Interviewer: A phenylalanine on a short loop marks this site, beside a stretch of largely nonpolar helical surface. The target is GbsR, a MarR-family DNA-binding transcriptional regulator from Taibaiella.

The target sequence is: MEQFRAKIEEHGNHYEKQGFSPVASRIMIYLILHPEGEATFEDIVSYFGVSKSAVSNALKLLSAMKIVTEMTKSGGRKRYFSSNFKEVFSTEWAVKGYRETREILEDIRKIRKQKDKVTEELGVIIEFIRLLEIEYPKIYEKARKNKQKK

The starting minibinder, 67 residues long, is: MNMFVLILLRKLLRRLFDRMIREGKASDEELEAVYRALMRVLEMMQGPDSPEARRTRRAYREARARR

Backbone model:
């Protein structure tokens, strides 16, 4: 894992700038790059040199977003964490996220009484997300089929 | 909620909230709705009481005090 420190910092910084916590951003990249596809809680704490609470909080955030999964291996007391790469792009998870986003924005639009540029932009964004709800499964299936033909 | 949607929501809600603060034209109900939505997104992405959440809360309190 030492060979990846520069990449973890580079890509972790990108997601931090998008609005994610600094520690969660870097743990996400760390687990994606990990040769074994998993790491213990203690490995993560040792690697980043941050507090146990900081790592724990970051892993909770990543798990809530379905980016990471936790497991305990037989006979052991150690917690293992791995990338949940398959689930994070699943049709069910994606469509649910778009629906929830559209619902939040619809509620905000209903409260707005002004017919200004912001209200018009909000309408376009809501429609774009509605189309994503419908089209995402089709796009994902097309991508999957194209991979299979090769 | 997936990470790409959270990125989109944060950008949109941040822009909308900052505009409402700057212009001062939104009703208390409109400002509060956007504020609460933004704070929930920040908590999901950054955890409780992040630096951005603290700045957002301060701006909200100041805006409500002026009304």
């Amino acid at each position: 894992m030492e060979q990846f420190r520069a990449k973890i910092e580079e890509h972790g910084n990108h997601y931090e700038k998008q609005g994610f916590s600094p520690v969660a951003s870097r743990i996400m990249i760390y687990l994606i790059l990990h040769p074994e596809g998993e790491a213990t809680f203690e490995d993560i704490v040792s690697y980043f040199g941050v507090s146990k609470s900081a790592v724990s909080n970051a892993l909770k955030l990543l798990s809530a977003m379905k980016i990471v999964t936790e497991m305990t291996k037989s006979g052991g007391r150690k917690r293992y964490f791995s990338s949940n790469f398959k689930e994070v792009f699943s049709t069910e998870w994606a469509v649910k996220g778009y629906r929830e986003t559209r619902e939040i924005l619809e509620d905000i639009r209903k409260i707005r009484k002004q017919k200004d540029k912001v209200t018009e932009e909000l309408g376009v964004i809501i429609e774009f997300i509605r189309l994503l709800e419908i089209e995402y499964p089709k796009i994902y299936e097309k991508a999957r089929k194209n991979k299979q033909k090769k | 909620m997936n990470m790409f949607v959270l990125i989109l929501l944060r950008k949109l809600l941040r822009r909308l909230f900052d505009r409402m603060i700057r212009e001062g034209k939104a009703s208390d109900e409109e400002l509060e709705a956007v504020y609460r939505a933004l704070m929930r997104v920040l908590e999901m992405m950054q955890g409780p009481d992040s630096p951005e959440a603290r700045r957002t809360r301060r701006a909200y309190r100041e805006a409500r005090a002026r009304r």

How do they meet?

Designer: All structures and outcomes here are computational predictions, with nothing measured at the bench. That phenylalanine is target Phe20, and binder Met3, Ile7 and Met45 gather around it. The binder's first helix also runs along target Tyr98, Thr101 and Leu105, while its second reaches target Ile111 at one end and Gly19 at the other. Each round makes swaps in the parent sequence, the best binder so far.

Interviewer: What does V5A, early in the first helix, do?

Designer: Predicted affinity increases. Binder Val5 lies against target Tyr98 and Thr101, whereas alanine sits against Gly97 and Tyr98. Binder Asn2 gains a hydrogen bond to the backbone of target Ala94, and binder Leu9 reaches target Ile104. The smaller side chain probably lets the helices settle closer. V5A is carried forward.

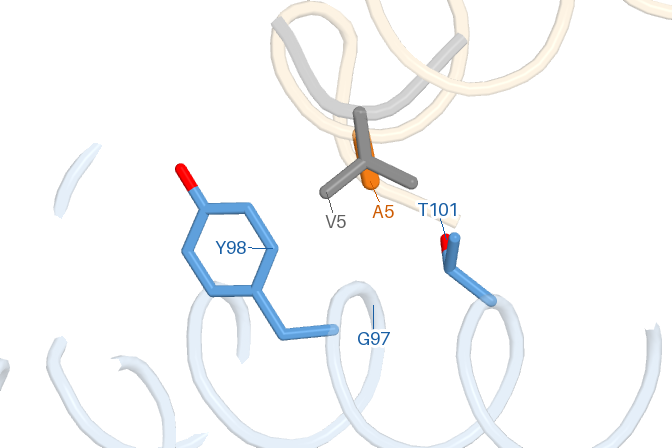
V5A, with the old side chain gray, the new one orange, and target Gly97, Tyr98 and Thr101 blue. Each close-up shows one of several predicted models, with close polar atoms joined by dashes; a bond that most other predictions lack is treated as absent in the text.

Interviewer: How about M1P, M3N, L8R and M44L together?

Designer: They are computed to be strongly unfavorable, so the parent sequence stays. No reliable bound arrangement emerges, leaving only the old contacts to reason from. Binder Met3 nestles among target Tyr15, Phe20, Met28 and Ile67, and binder Leu8 meets target Ile129. Polar or charged groups may be costly in those greasy spots.

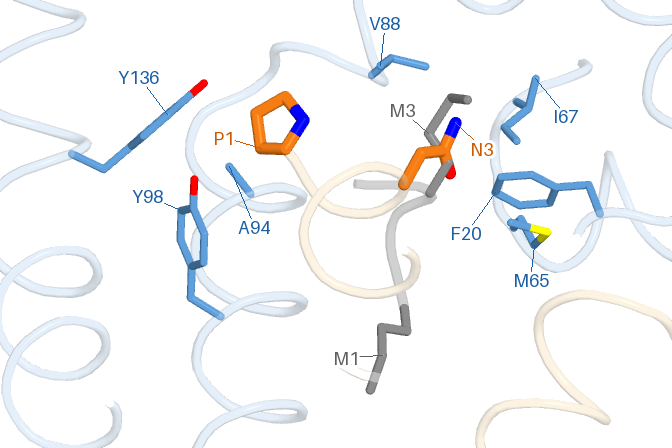
M3N and M1P, with target residues including Phe20, Ile67 and Tyr98.

Interviewer: And L8A, L9I, K11L and E43Y?

Designer: Predicted affinity is lower, and the set is dropped. Binder position 8 loses target Ile129, position 9 loses target Ile104, and leucine at 11 cannot replace lysine's hydrogen bond to target Gln18. Position 43 only grazes target Leu61 either way. Any of the first-helix losses could contribute.

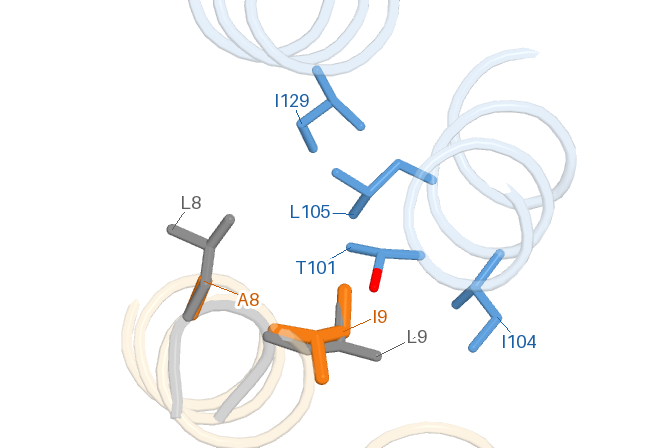
L9I and L8A, with target Thr101, Ile104, Leu105 and Ile129.

Interviewer: What happens when M3N is paired with I7F?

Designer: That design is predicted to bind much more weakly and is set aside. Binder Asn3 keeps target Phe20 and Ile67 but gives up Tyr15 and Met28. Binder Phe7, though larger than isoleucine, loses target Phe20 and retains only Gln18. Nonpolar packing around the loop appears to suffer from both sides.

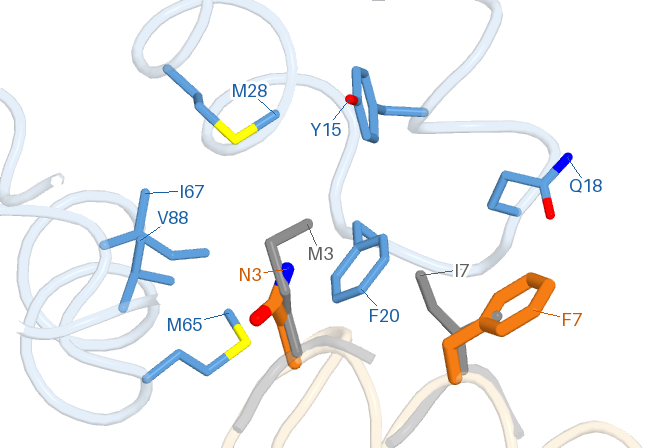
M3N and I7F, with target residues including Tyr15, Gln18, Phe20 and Met28.

Interviewer: What about L9F alone?

Designer: It is predicted to be deleterious, so leucine stays. Both side chains touch target Thr101, Ile104 and Leu105, but binder Met1 now loses target Glu100, and binder Asn2 loses its hydrogen bond to target Ala94. The bulkier ring may shift the helix enough to disturb the N-terminus.

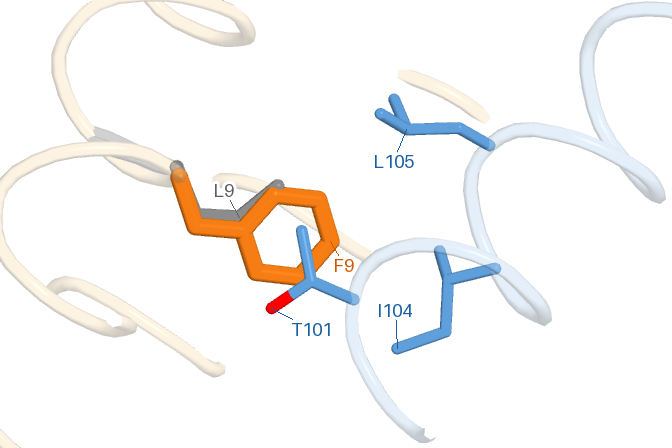
L9F, with target Thr101, Ile104 and Leu105.

Interviewer: E29K reverses a charge in the second helix. What follows?

Designer: The swap is predicted to be neutral and is not kept. Glutamate rests on target Ile111, while lysine just brushes it. Neither forms a salt bridge with the target, which may be why the charge matters little.

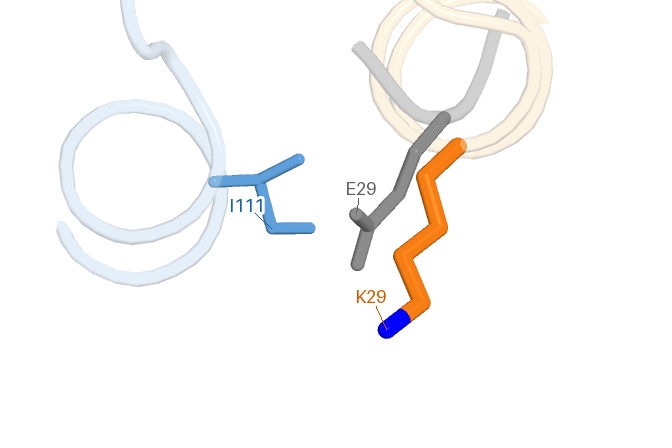
E29K, with target Ile111.

Interviewer: How do A5K and L9M fare?

Designer: Predicted affinity decreases sharply, and neither is retained. Binder Lys5 forms a salt bridge with target Glu100 but leaves Tyr98, and binder Met9 lacks leucine's contact with target Leu105. The same N-terminal contacts vanish as with L9F. A new salt bridge evidently need not make up for disturbed packing.

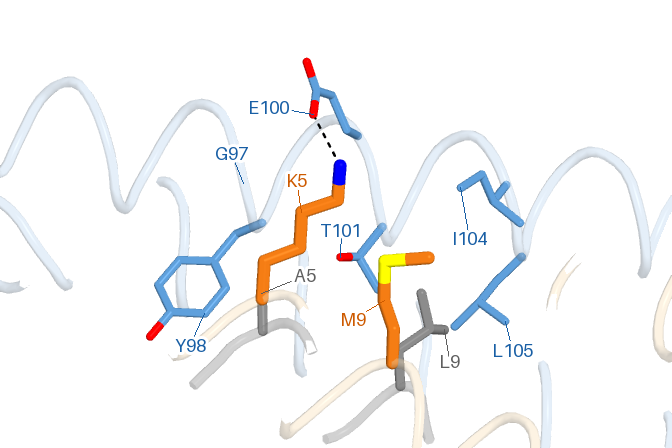
A5K and L9M, with target residues including Tyr98, Glu100 and Leu105.

Interviewer: The next round combines N2P, M3L, A5F and A65R.

Designer: It is computed to be highly unfavorable, leaving the parent sequence unchanged. Binder Pro2 trades a hydrogen bond for packing, and Leu3 loses target Met28 and Ile67. Binder Phe5 reaches target Leu132, but neighboring binder residues lose target Phe89, Ile129 and Ile104, as though the ring props the helix away. Position 65, in the third helix, has no lasting contact before or after.

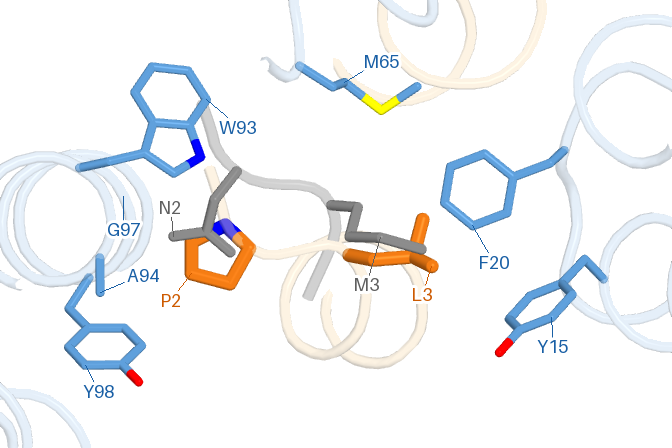
M3L and N2P, with target residues including Tyr15, Phe20 and Ala94.

Interviewer: And I7R, L9Y, R19L and Q46L?

Designer: Predicted affinity is far lower, and these are discarded too. The binder cannot be placed with confidence, so its new contacts are unknown. The swaps put a charge where binder Ile7 meets target Phe20, enlarge position 9, and replace the arginine lying on target Val118. They also remove the glutamine that hydrogen-bonds to the backbone of target Gly19. Their effects cannot be separated.

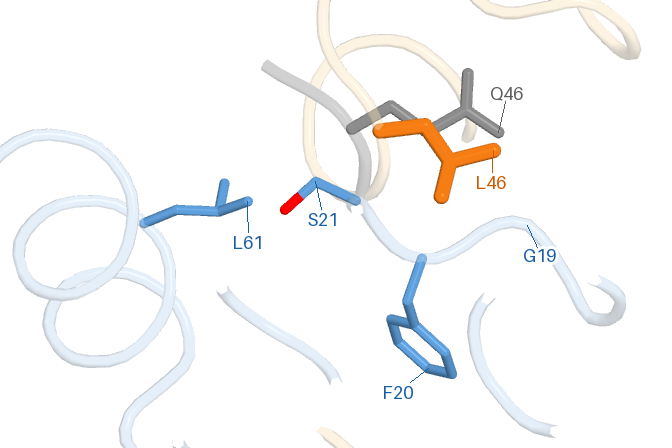
Q46L, with target Gly19, Phe20, Ser21 and Leu61.

Interviewer: What does N2P do alongside M3F?

Designer: The pair is predicted to bind more tightly, and both swaps enter the parent sequence. Binder Phe3 holds target Phe20 and Ile67 while exchanging Tyr15 and Met28 for Val88 and Phe89. Binder Pro2, just before the helix, gives up asparagine's hydrogen bond and lies against target Trp93 and Gly97. Binder Phe4 adds target Ala94 and Tyr98. A ring plausibly suits this aromatic patch, and proline may steady the helix start, though neither is tested alone.

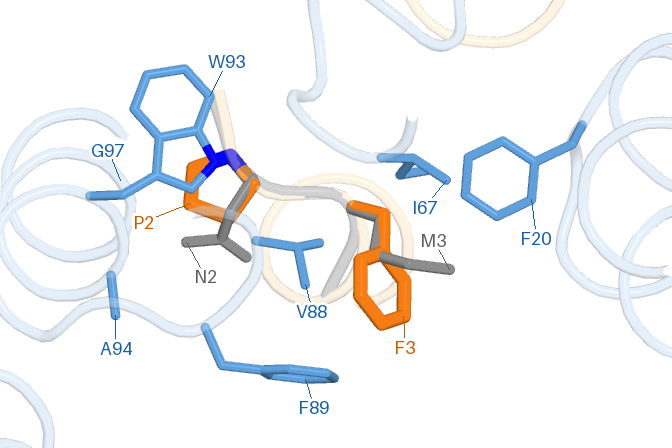
M3F and N2P, with target residues including Phe20, Val88, Phe89 and Trp93.

Interviewer: Then come P2E, R15K, E30S and Q46S.

Designer: Together they are predicted to be strongly deleterious, so none is adopted. The serines remove polar links at opposite ends of the second helix: binder Glu30's salt bridge with target Arg112, and binder Gln46's hydrogen bond to target Gly19. Serine is probably too short to stand in for either. Binder Glu2 still touches target Trp93, and position 15 has no consistent partner in either form.

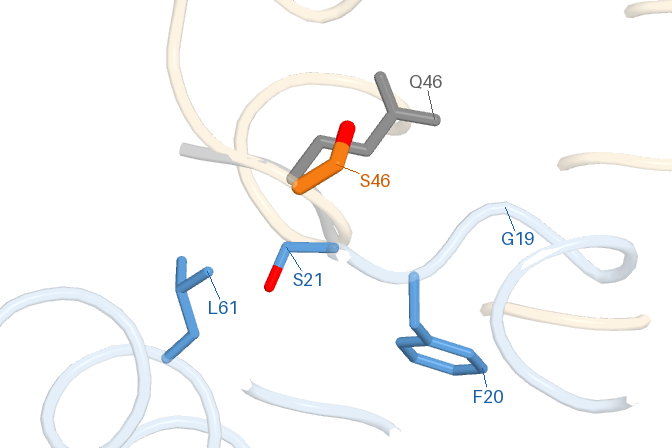
Q46S, with target Gly19, Phe20, Ser21 and Leu61.

Interviewer: What of L8F, K11R, M20I and M44E?

Designer: Predicted affinity is higher, and all four are carried forward. Where binder Leu8 meets only target Ile129, phenylalanine spans Thr101, Ile125 and Ile129, and binder Leu12 picks up target Leu105. Binder Arg11 preserves the hydrogen bond to target Gln18, while positions 20 and 44 hardly engage the target. Fuller packing at 8 is a likely explanation, but the gain belongs to the group.

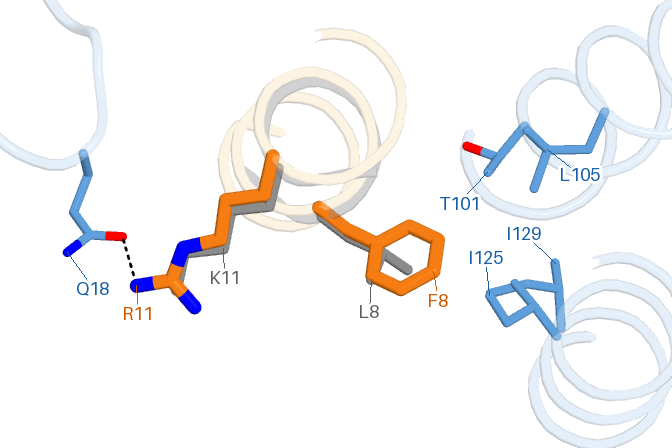
L8F and K11R, with target Gln18, Thr101, Leu105, Ile125 and Ile129.

Interviewer: How does M45L, late in the second helix, compare?

Designer: Predicted affinity is about the same, and methionine remains. Leucine still covers target Gly19 and Phe20, although the main-chain hydrogen bond with target Ser21 disappears. That suggests the nonpolar cover can suffice here.

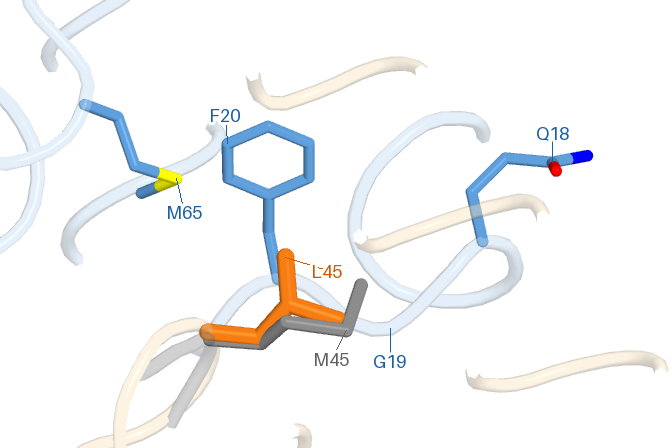
M45L, with target Gln18, Gly19, Phe20 and Met65.

Interviewer: And F3W, I7N, V34M and R40E?

Designer: That combination is computed to be very unfavorable and goes no further. Binder Trp3 loses target Val88 and Phe89, perhaps because its larger ring fits differently. Binder Asn7 loses target Phe20 and scarcely reaches Gln18. Position 34 keeps target Ile108, and position 40 sheds only faint contacts, so suspicion falls mainly on the first helix.

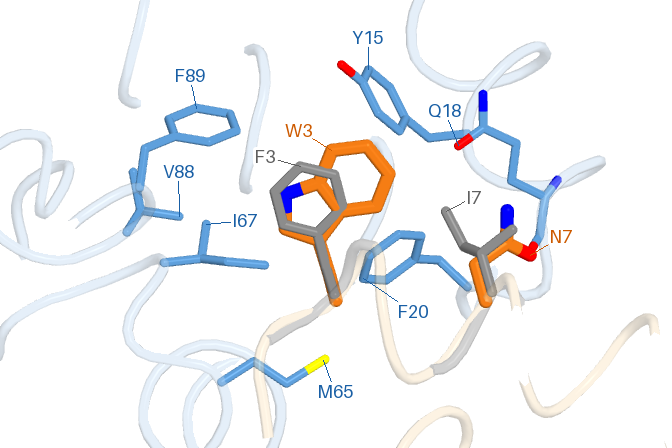
F3W and I7N, with target residues including Gln18, Phe20, Val88 and Phe89.

Interviewer: What about F3N with I7L?

Designer: Predicted affinity decreases greatly, so the parent sequence stands. Binder Leu7 keeps target Gln18 and Phe20, but binder Asn3 loses the entire nonpolar cluster and merely skims target Trp93. Binder Phe4 also loses target Ala94 and Tyr98. Again, a small polar residue at 3 seems a poor match.

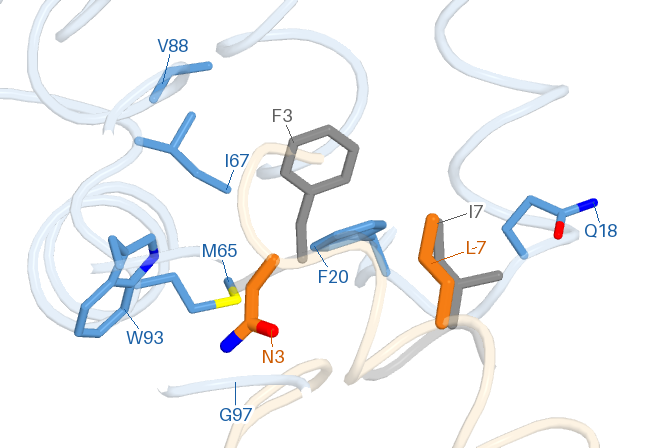
F3N and I7L, with target residues including Gln18, Phe20, Ile67 and Trp93.

Interviewer: What does L13M do, midway along the first helix?

Designer: It is computed to be neutral and is not taken up. Methionine rests more fully on target Ile108, and binder Arg40 gains a salt bridge with target Glu100, but binder Leu9 loses target Leu105. The changes may cancel out.

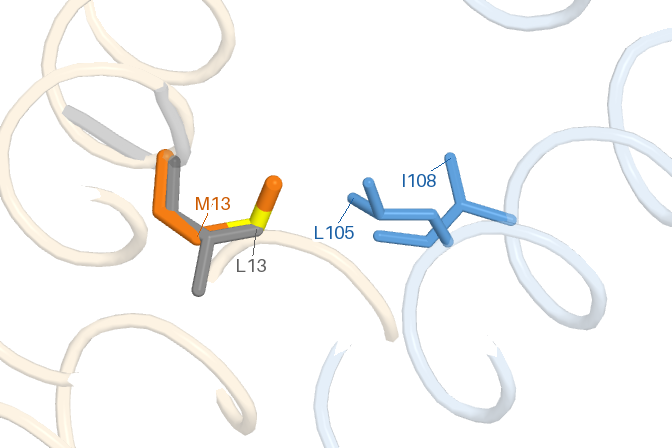
L13M, with target Leu105 and Ile108.

Interviewer: And P2I, F8W, L12I and V34N?

Designer: This variant is predicted to bind far more weakly and is dropped. Binder Trp8 keeps only a glancing contact with target Ile129, and binder Asn34 nearly lets go of target Ile108. The isoleucines at 2 and 12 keep the existing partners, but binder Phe3 shifts from target Val88 and Phe89 toward Tyr15 and Met28. Excess bulk at 8 and polarity at 34 could both contribute.

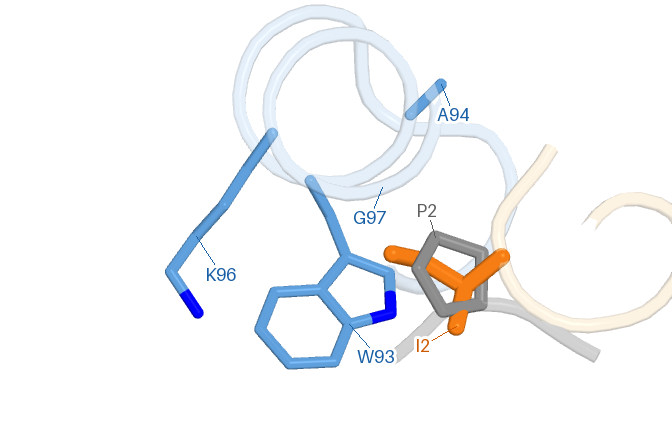
P2I, with target Trp93, Ala94, Lys96 and Gly97.

Interviewer: Which design comes out best overall?

Designer: The one carrying N2P, M3F, V5A, L8F, K11R, M20I and M44E. Its predicted affinity is far higher than the starting design's, and its interface is modelled with confidence.

Its sequence is: MPFFALIFLRRLLRRLFDRIIREGKASDEELEAVYRALMRVLEEMQGPDSPEARRTRRAYREARARR

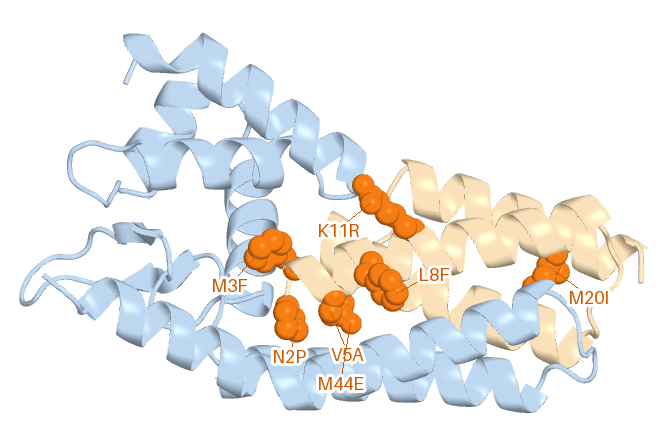
The final complex, with the target pale blue, the binder pale orange, and side chains that differ from the start as orange spheres.

Interviewer: So what does this target want from a binder?

Designer: The predictions favor a nonpolar first helix with carefully matched side-chain sizes. Phenylalanine at binder position 3, preceded by proline, links target Phe20, Ile67, Val88 and Phe89. Another at 8 spans target Thr101, Ile125 and Ile129. Both preferences come from combined swaps, whereas single swaps support alanine over valine at 5 and leucine over phenylalanine at 9. Binder Phe4, Ile7 and Leu12 complete that face, with Val34 and either methionine or leucine at 45 adding cover from the second helix.

Around this core, the favored designs keep polar links: lysine or arginine at 11 to target Gln18, glutamate at 30 to target Arg112, and glutamine at 46 to the backbone of target Gly19. Binder positions 13 and 29 tolerate the swaps tried. With the caution that most losses involve several swaps, the predictions argue against polar residues at 3, 7, 8 and 34, tryptophan at 3 or 8, large side chains at 5, and aromatic rings at 9.